Reading a minibinder interface, one substitution at a time

The starting design is a 63-residue helical minibinder that rests mainly on its second helix. Its target is a gamma-glutamylcyclotransferase family protein from Bacillaceae.

Target sequence: MKDHLVFVYGTLRKGEKYSYYLNKAECLEENCTIEGQLYDTGWGYPALLLESGIVPVKGELYRVSSEQLKELDRLEDYEEYGANNLYERIITKVTTEKGEQEAIVYVMASIKDHFNKIDGNDWILRKK

Starting design: RLSVDEMREQLERYLRENLGSDDLELHADVERMVRRIHIAGDDSAKYEPEAREVLERIEAAAA

Structure prediction before any mutation:
Amino acid sequence: MKDHLVFVYGTLRKGEKYSYYLNKAECLEENCTIEGQLYDTGWGYPALLLESGIVPVKGELYRVSSEQLKELDRLEDYEEYGANNLYERIITKVTTEKGEQEAIVYVMASIKDHFNKIDGNDWILRKK
Amino acid sequence: RLSVDEMREQLERYLRENLGSDDLELHADVERMVRRIHIAGDDSAKYEPEAREVLERIEAAAA
């Protein structure tokens, strides 16, 4: 059984509405960052783009099984050989207190005009 | 009969009423369908058959 490292930045974070998808996964780091820019979709979840942000994107690092990764792929509408994926799955460098690690992250290829930048790049602190 | 927008509203109701569901596959399928409809915008009617199929799965699970 192969484990995967996944960086999460939105609804899967601790305390967020879909965090229970990761109830059986090991949280390796609660405070880590990646380069990118978060946008608020206005629909209850963020979009992450790999453009430069003013500050790093805040997130969490989890170790998941291949079965758990399939569940996350399903939630994020990613299929490995899919032509019309809503999100793409890439490998990126995550900055942790212990150094840099590579992890899977889900990114959106583009945004809609009504999406708003999350200035602090932190989904949890974006608002009240 | 139901428009794609009316189906989206029913799918969103399922999401609100079933947080923490053990059926992660159905819940994920509903969430991704709502996201697909939102992102497609004016083109969302193309998802009518798929959205109806997901709604039928919700109804079957409730039976």

The early turns of helix 2 lie against the target's Tyr18, Tyr20, Tyr21, Arg74 and Leu75. Further along, binder arginines pair with the target's Glu76 and Asp77, and the helix ends near the target's Trp43. All structures and binding effects here are computed predictions, not measurements. Each candidate alters the binder and is compared with the parent, the best design so far.

Binder Glu25, in helix 2, packs against the target's Arg74. What does reversing its charge with E25R do?

Result: Predicted binding is essentially unchanged, and the parent stays. Arg25 forms a salt bridge with the target's Glu71 but sits beside the positive Arg74, so attraction and repulsion may cancel.

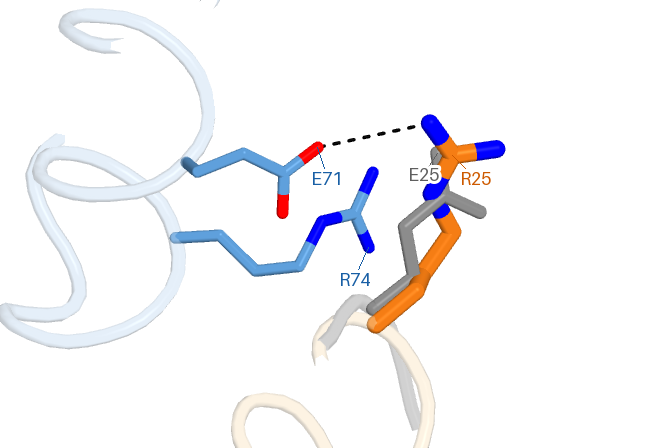
E25R near Glu71 and Arg74, with the old side chain gray, the new one orange and target residues blue. These views use one predicted model apiece and draw its polar contacts as dashes; some don't hold up in repeat predictions, and the text doesn't count them.

Binder His27 packs on the target's Tyr18 and hydrogen-bonds to Tyr20 and Tyr21. How does H27Y fare among these rings?

Result: It underperforms in silico and is dropped. No reliable bound structure emerges, though tyrosine may simply be too large for the space.

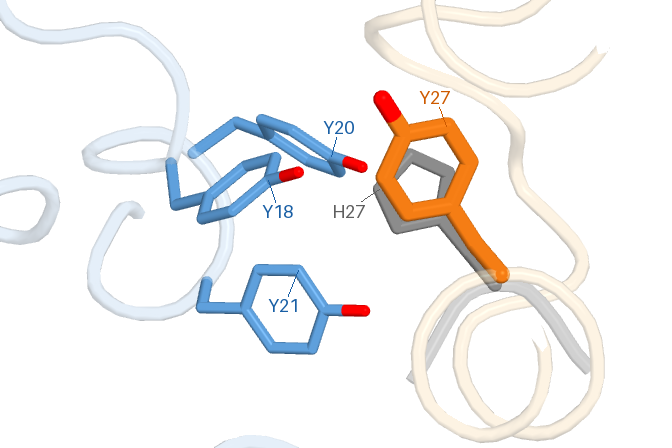
H27Y with the target's Tyr18, Tyr20 and Tyr21.

Binder Leu24, early in helix 2, rests on the target's Tyr20 and Tyr21. Does moving its branch point with L24I matter?

Result: Hardly, in silico, so leucine stays. Ile24 keeps Tyr21 and trades Tyr20 for the target's Glu71, suggesting some freedom in hydrophobic shape here.

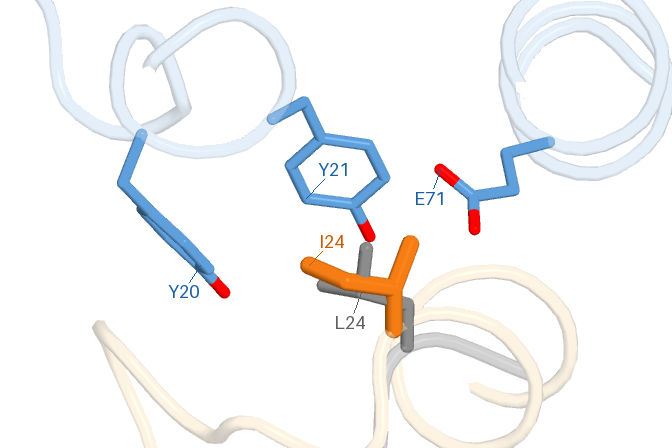
L24I with the target's Tyr20, Tyr21 and Glu71.

Binder Asn18, in helix 1, only grazes the target's Tyr20. What follows from N18H?

Result: Predicted binding holds level, and the parent is retained. Histidine makes the same glancing contact, probably too marginal to count.

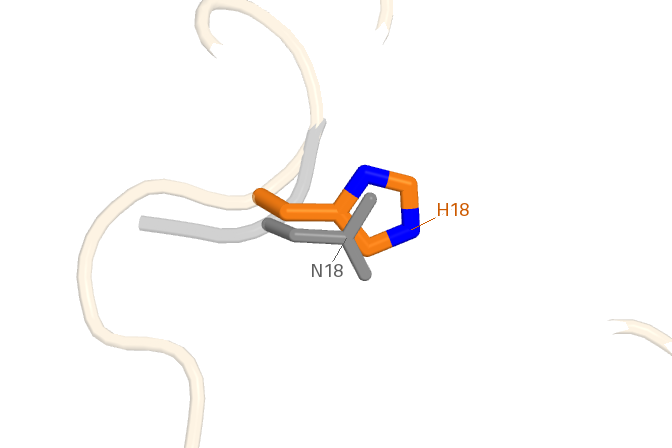
N18H, with no target residue near enough to draw.

Binder His38, late in helix 2, leans on the target's Trp43. What happens when H38Q replaces its ring with an amide?

Result: H38Q is expected to enhance affinity and becomes the parent. Gln38 still packs on Trp43 and adds a hydrogen bond to the target's Tyr45. Its flexible arm probably reaches a partner that the rigid ring misses.

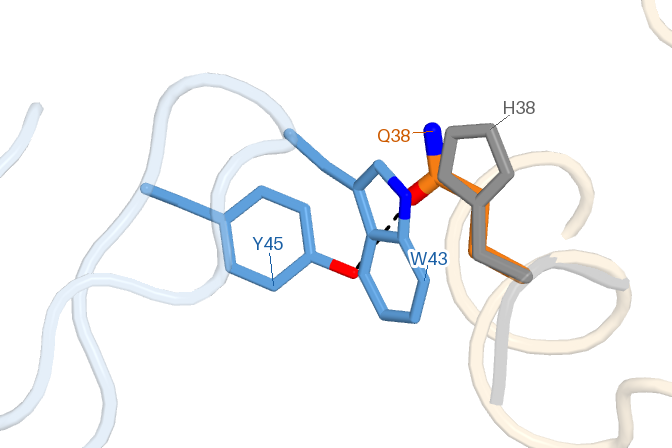
H38Q with the target's Trp43 and Tyr45.

Binder Leu24 touches the target's Tyr20 and Tyr21; Glu25 touches Arg74; Ala28 touches Tyr21, Arg74 and Leu75; and Ile39 touches Trp43, Leu86 and Lys112. What does the polar set L24Q+E25N+A28D+I39Q do?

Result: Predicted binding is greatly reduced, with no dependable docking arrangement, and the set is discarded. Replacing nonpolar contacts with groups that favor water is a plausible cause, but no single substitution can be blamed.

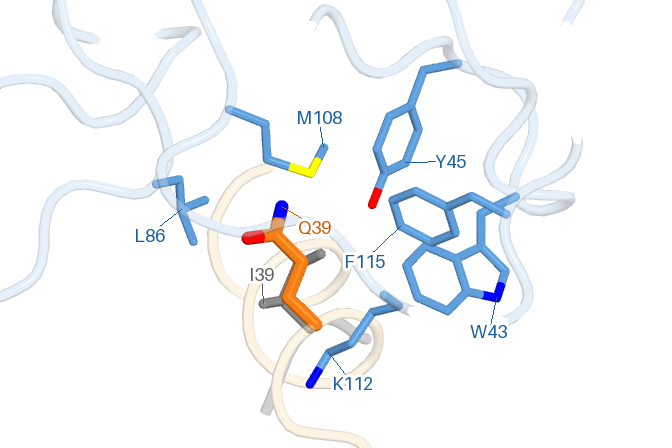
I39Q with the target's Trp43, Tyr45, Leu86, Met108, Lys112 and Phe115.

Binder Leu24 still lies on the target's Tyr20 and Tyr21. How does a shorter, polar side chain, L24N, compare?

Result: The candidate underperforms in silico and is set aside. Asn24 packs on Tyr21 and makes a backbone hydrogen bond to it, but leaves Tyr20, as does the backbone of binder Gly20. Since isoleucine also leaves Tyr20 without penalty, reduced hydrophobicity is the likelier explanation.

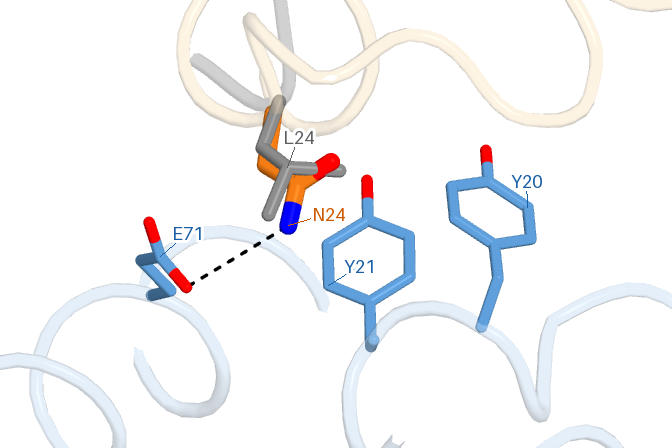
L24N with the target's Tyr20, Tyr21 and Glu71.

Binder Ala28 packs on the target's Tyr21, Arg74 and Leu75, and its backbone hydrogen-bonds to Tyr21. What is the effect of A28K?

Result: A28K is expected to reduce affinity sharply, so alanine stays. The complex cannot be modelled with confidence. Lysine probably crowds a close contact while bringing positive charge next to Arg74.

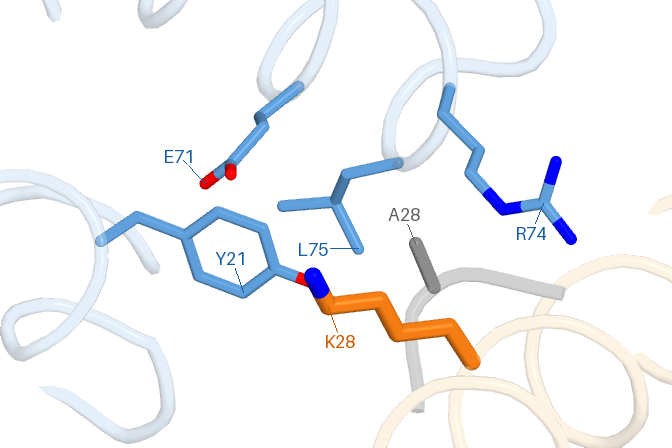
A28K with the target's Tyr21, Glu71, Arg74 and Leu75.

Binder Glu31, midway along helix 2, hydrogen-bonds to the target's Tyr18 and packs on Tyr18 and Leu75. What does E31H change?

Result: Little changes in predicted binding, and glutamate is kept. His31 preserves the packing and hydrogen-bonds to the backbone of Leu75 instead, apparently an even exchange.

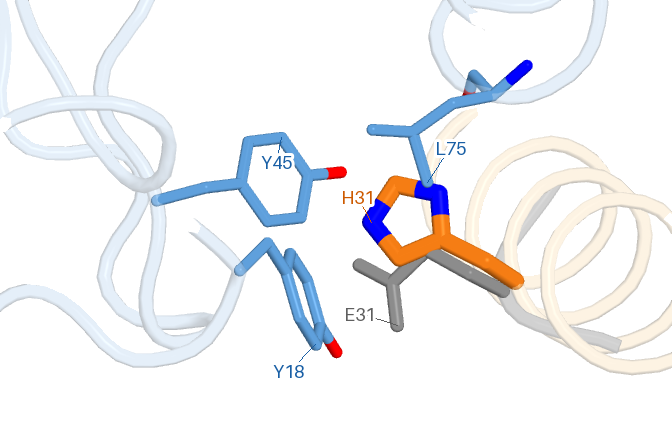
E31H with the target's Tyr18, Tyr45 and Leu75.

Binder His27 packs on the target's Tyr18 and hydrogen-bonds to Tyr20 and Tyr21. How does the small, nonpolar replacement H27V perform?

Result: It outperforms the parent in silico and is carried forward. Val27 gives up the hydrogen bonds and packs on Tyr18 and Tyr21. Binder Glu31 and Arg32 gain salt bridges to the target's Lys17 and Asp77, respectively, although a few packing contacts elsewhere lapse. A compact side chain may let the helix seat more comfortably.

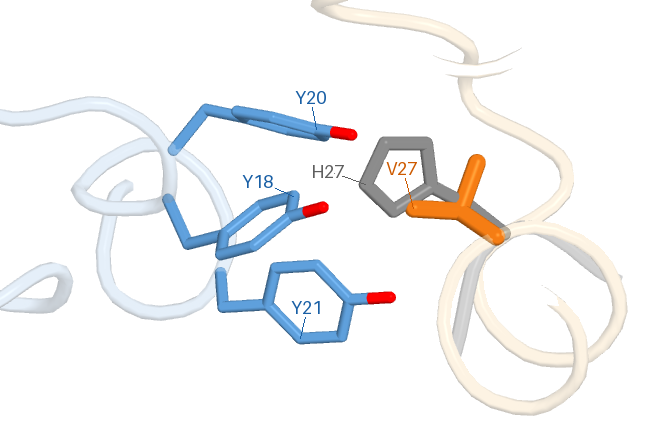
H27V with the target's Tyr18, Tyr20 and Tyr21.

Binder Glu9, in helix 1, has no lasting contact with the target. Does the charge reversal E9R register?

Result: Predicted binding is about the same, and the parent stands. Arg9 also stays clear of the target, which likely explains the indifference.

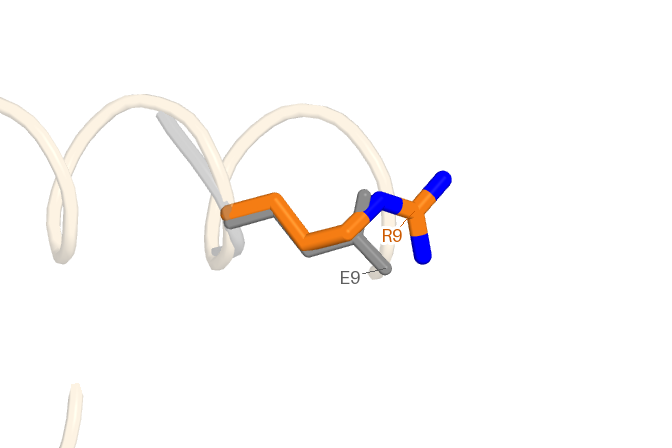
E9R, with no target residue within drawing range.

Binder Ala28 now packs on the target's Arg74 and Leu75, keeping its backbone bond to Tyr21. What does a larger hydrophobic group, A28L, do?

Result: It underperforms by a wide margin in silico and is rejected. Leu28 touches Tyr21 and Leu75, but the backbone bond disappears. Binder Val27 loses the target's Tyr21, and binder Glu31 its salt bridge to Lys17. The extra bulk seems to wedge the helix away.

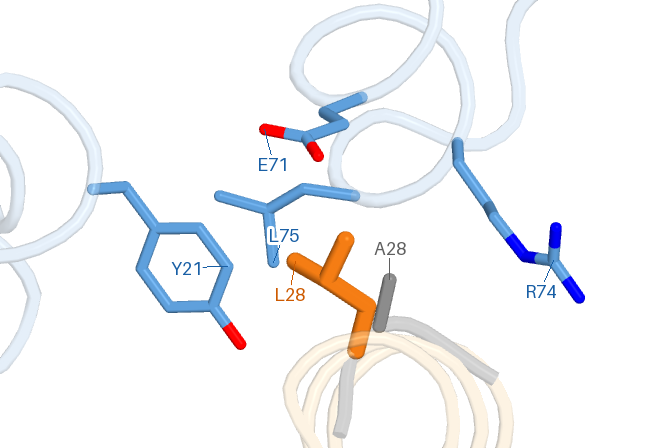
A28L with the target's Tyr21, Glu71, Arg74 and Leu75.

Binder Ser21, in a loop, brushes the target's Tyr20; Leu24 meets Tyr20 and Tyr21; and Ala28 meets Tyr21, Arg74 and Leu75. Binder Arg35 packs on the target's Tyr45, pairs with Glu76 and hydrogen-bonds to Tyr87. What comes of S21I+L24M+A28M+R35W?

Result: Predicted binding falls steeply, no trustworthy complex forms, and the parent remains. Enlarging position 28 and removing the Arg35 salt bridge are both suspects, but their effects cannot be separated.

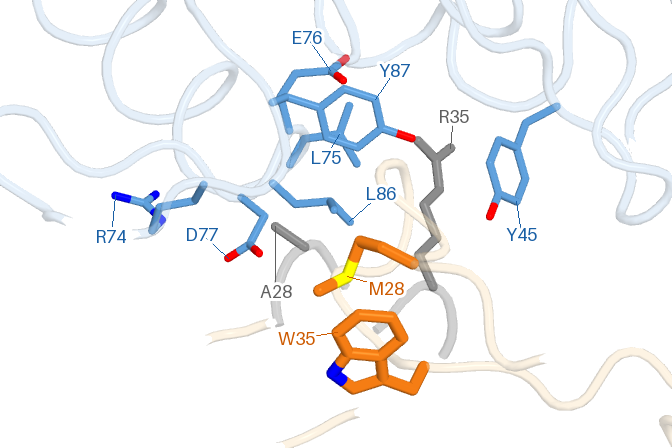
R35W and A28M with target residues including Tyr45, Arg74, Leu75, Glu76 and Tyr87.

Binder Glu25 packs on the target's Arg74, while Ile39 packs on Leu86 and makes a backbone hydrogen bond to Lys112. Binder Val30, in helix 2, and the terminal Ala63 make no persistent target contact. How does E25I+V30A+I39M+A63Q fare?

Result: Predicted binding is improved, and all four substitutions enter the parent. Met39 keeps the backbone bond and spreads across the target's Trp43, Leu86, Met108, Lys112 and Phe115. Ile25 still touches Arg74, Ala30 and Gln63 remain off the interface, and binder Arg35 loses its bond to the target's Tyr87. Flexible methionine filling a hydrophobic patch is a reasonable explanation, though it is not tested alone.

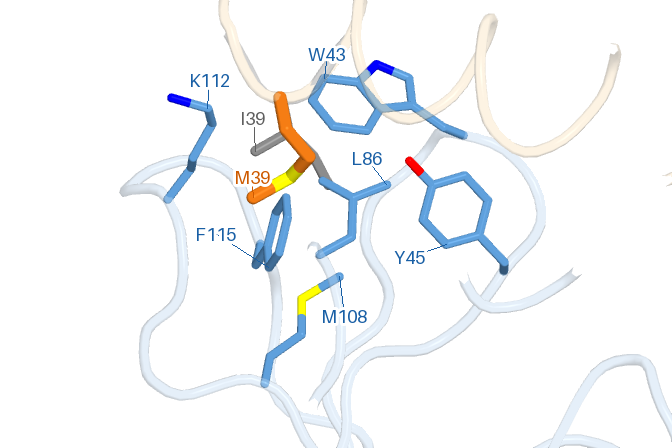
I39M with the target's Trp43, Tyr45, Leu86, Met108, Lys112 and Phe115.

Binder Ala28 remains against the target's Arg74 and Leu75, its backbone bonded to Tyr21. What does the aromatic substitution A28W bring?

Result: A large loss of affinity is expected, so it is not adopted. Trp28 reaches the target's Tyr18, Tyr21 and Leu75, but its own backbone bond goes, and binder Leu24, Ile25 and Val27 each give up a contact. As with leucine, the newcomer appears to displace its neighbors.

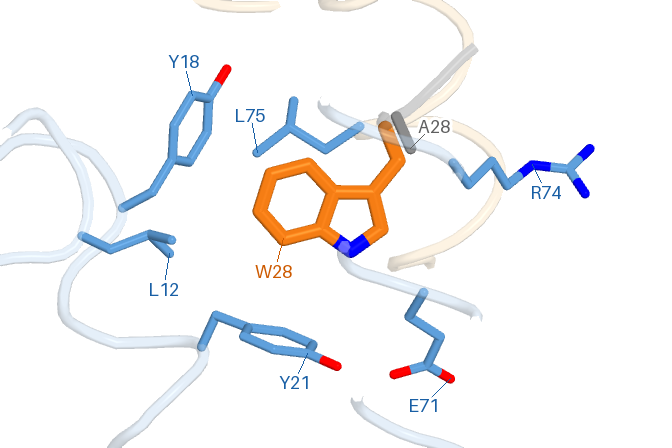
A28W with target residues including Tyr18, Tyr21, Arg74 and Leu75.

Binder Leu24 packs on the target's Tyr20 and Tyr21 and now has a backbone hydrogen bond to Tyr21. What does a ring do here, in L24F?

Result: It matches the parent in silico, and leucine is retained. Phe24 keeps those contacts and also touches the target's Glu71. This position seems to have room for a ring without rewarding it.

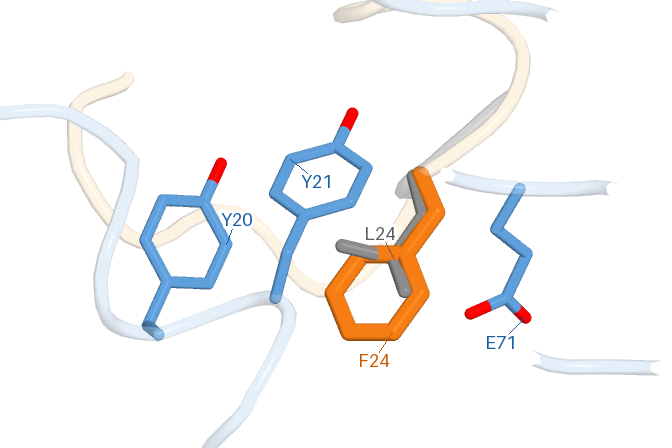
L24F with the target's Tyr20, Tyr21 and Glu71.

Binder Leu19, in a loop, touches the target's Lys17; Ala28 meets Tyr21, Arg74 and Leu75; Glu31 engages Lys17, Tyr18 and Leu75; and Gln38 contacts Trp43 and Tyr45. What is the outcome of L19V+A28N+E31D+Q38E?

Result: The set underperforms heavily in silico, gives no reliable placement and is discarded. Asn28 fits the pattern of trouble with anything larger than alanine, but the shorter Asp31 or the other changes could contribute.

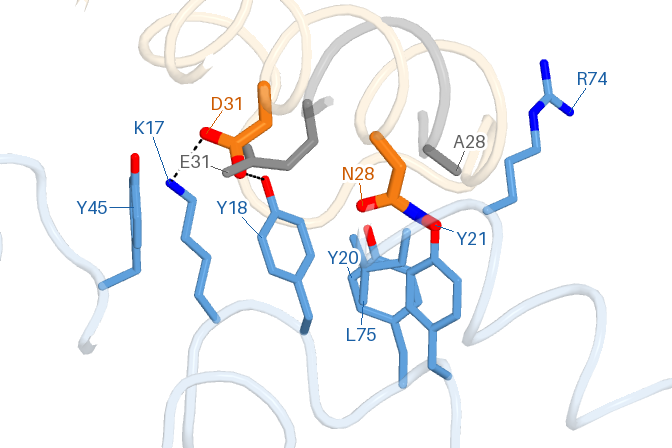
A28N and E31D with target residues including Lys17, Tyr18, Tyr21, Arg74 and Leu75.

Binder Val27 packs on the target's Tyr18 and Tyr21. Does exchanging a methyl for a hydroxyl, V27T, make a difference?

Result: Predicted binding is effectively unchanged, so valine stays. Thr27 touches the same tyrosines, suggesting that the small, branched shape matters more than strict hydrophobicity.

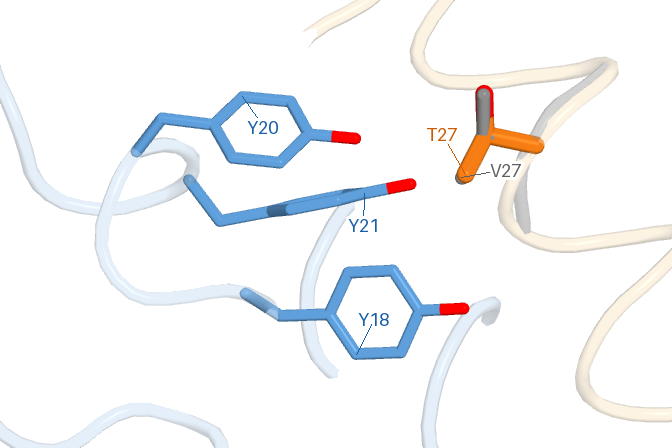
V27T with the target's Tyr18, Tyr20 and Tyr21.

Binder Val27 rests on the target's Tyr18 and Tyr21; Asp29 forms a salt bridge with Arg74; Glu31 engages Lys17, Tyr18 and Leu75; and Gln38 contacts Trp43 and Tyr45. How does V27S+D29E+E31H+Q38S compare?

Result: It is expected to reduce affinity greatly, yields no credible bound model and is dropped. The serines may be too short to maintain contact. E31H alone is neutral in an earlier parent, but that one lacks the Lys17 salt bridge, so the cause remains open.

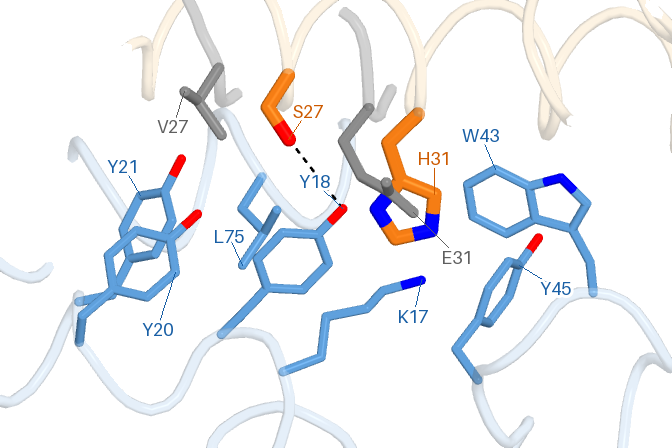
E31H and V27S with target residues including Lys17, Tyr18, Tyr21 and Leu75.

The best design overall carries E25I+H27V+V30A+H38Q+I39M+A63Q. It far outperforms the starting design in silico, and its interface is modelled with confidence.

Final design: RLSVDEMREQLERYLRENLGSDDLILVADAERMVRRIQMAGDDSAKYEPEAREVLERIEAAAQ

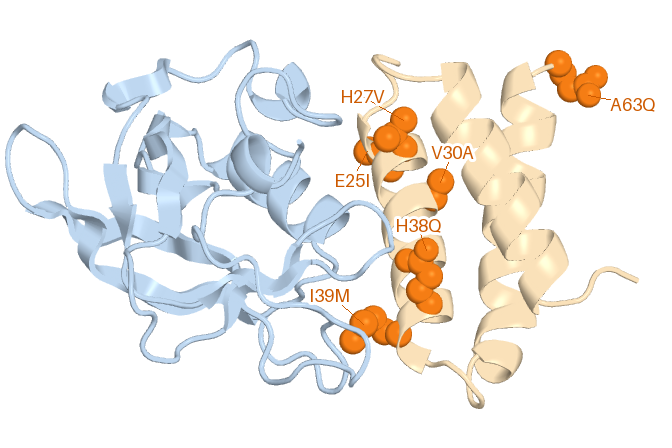
The final complex, with the target pale blue, the binder pale orange and side chains that differ from the start as orange spheres.

For this target, the predictions favor a helix that lies close to the tyrosine cluster. Keep alanine at binder position 28, against the target's Arg74 and Leu75, since every candidate with a larger residue there fares far worse. Position 27 prefers a small, branched side chain, valine or threonine, on the target's Tyr18 and Tyr21. Position 24 accepts hydrophobic leucine, isoleucine or phenylalanine.

At the helix's other end, the predictions favor glutamine at position 38, reaching the target's Trp43 and Tyr45. Methionine at 39 suits the patch around the target's Leu86, Met108 and Phe115, although its support comes from a combined change.

In between, the modelled salt bridges join binder Asp29 to target Arg74, binder Glu31 to target Lys17, binder Arg35 to target Glu76, and binder Arg32 and Arg36 to target Asp77. These are sensible to preserve, though their individual worth is not established. Avoid bulk at 28, tyrosine at 27 and asparagine at 24, and expect little predicted gain from the outlying positions 9 and 18.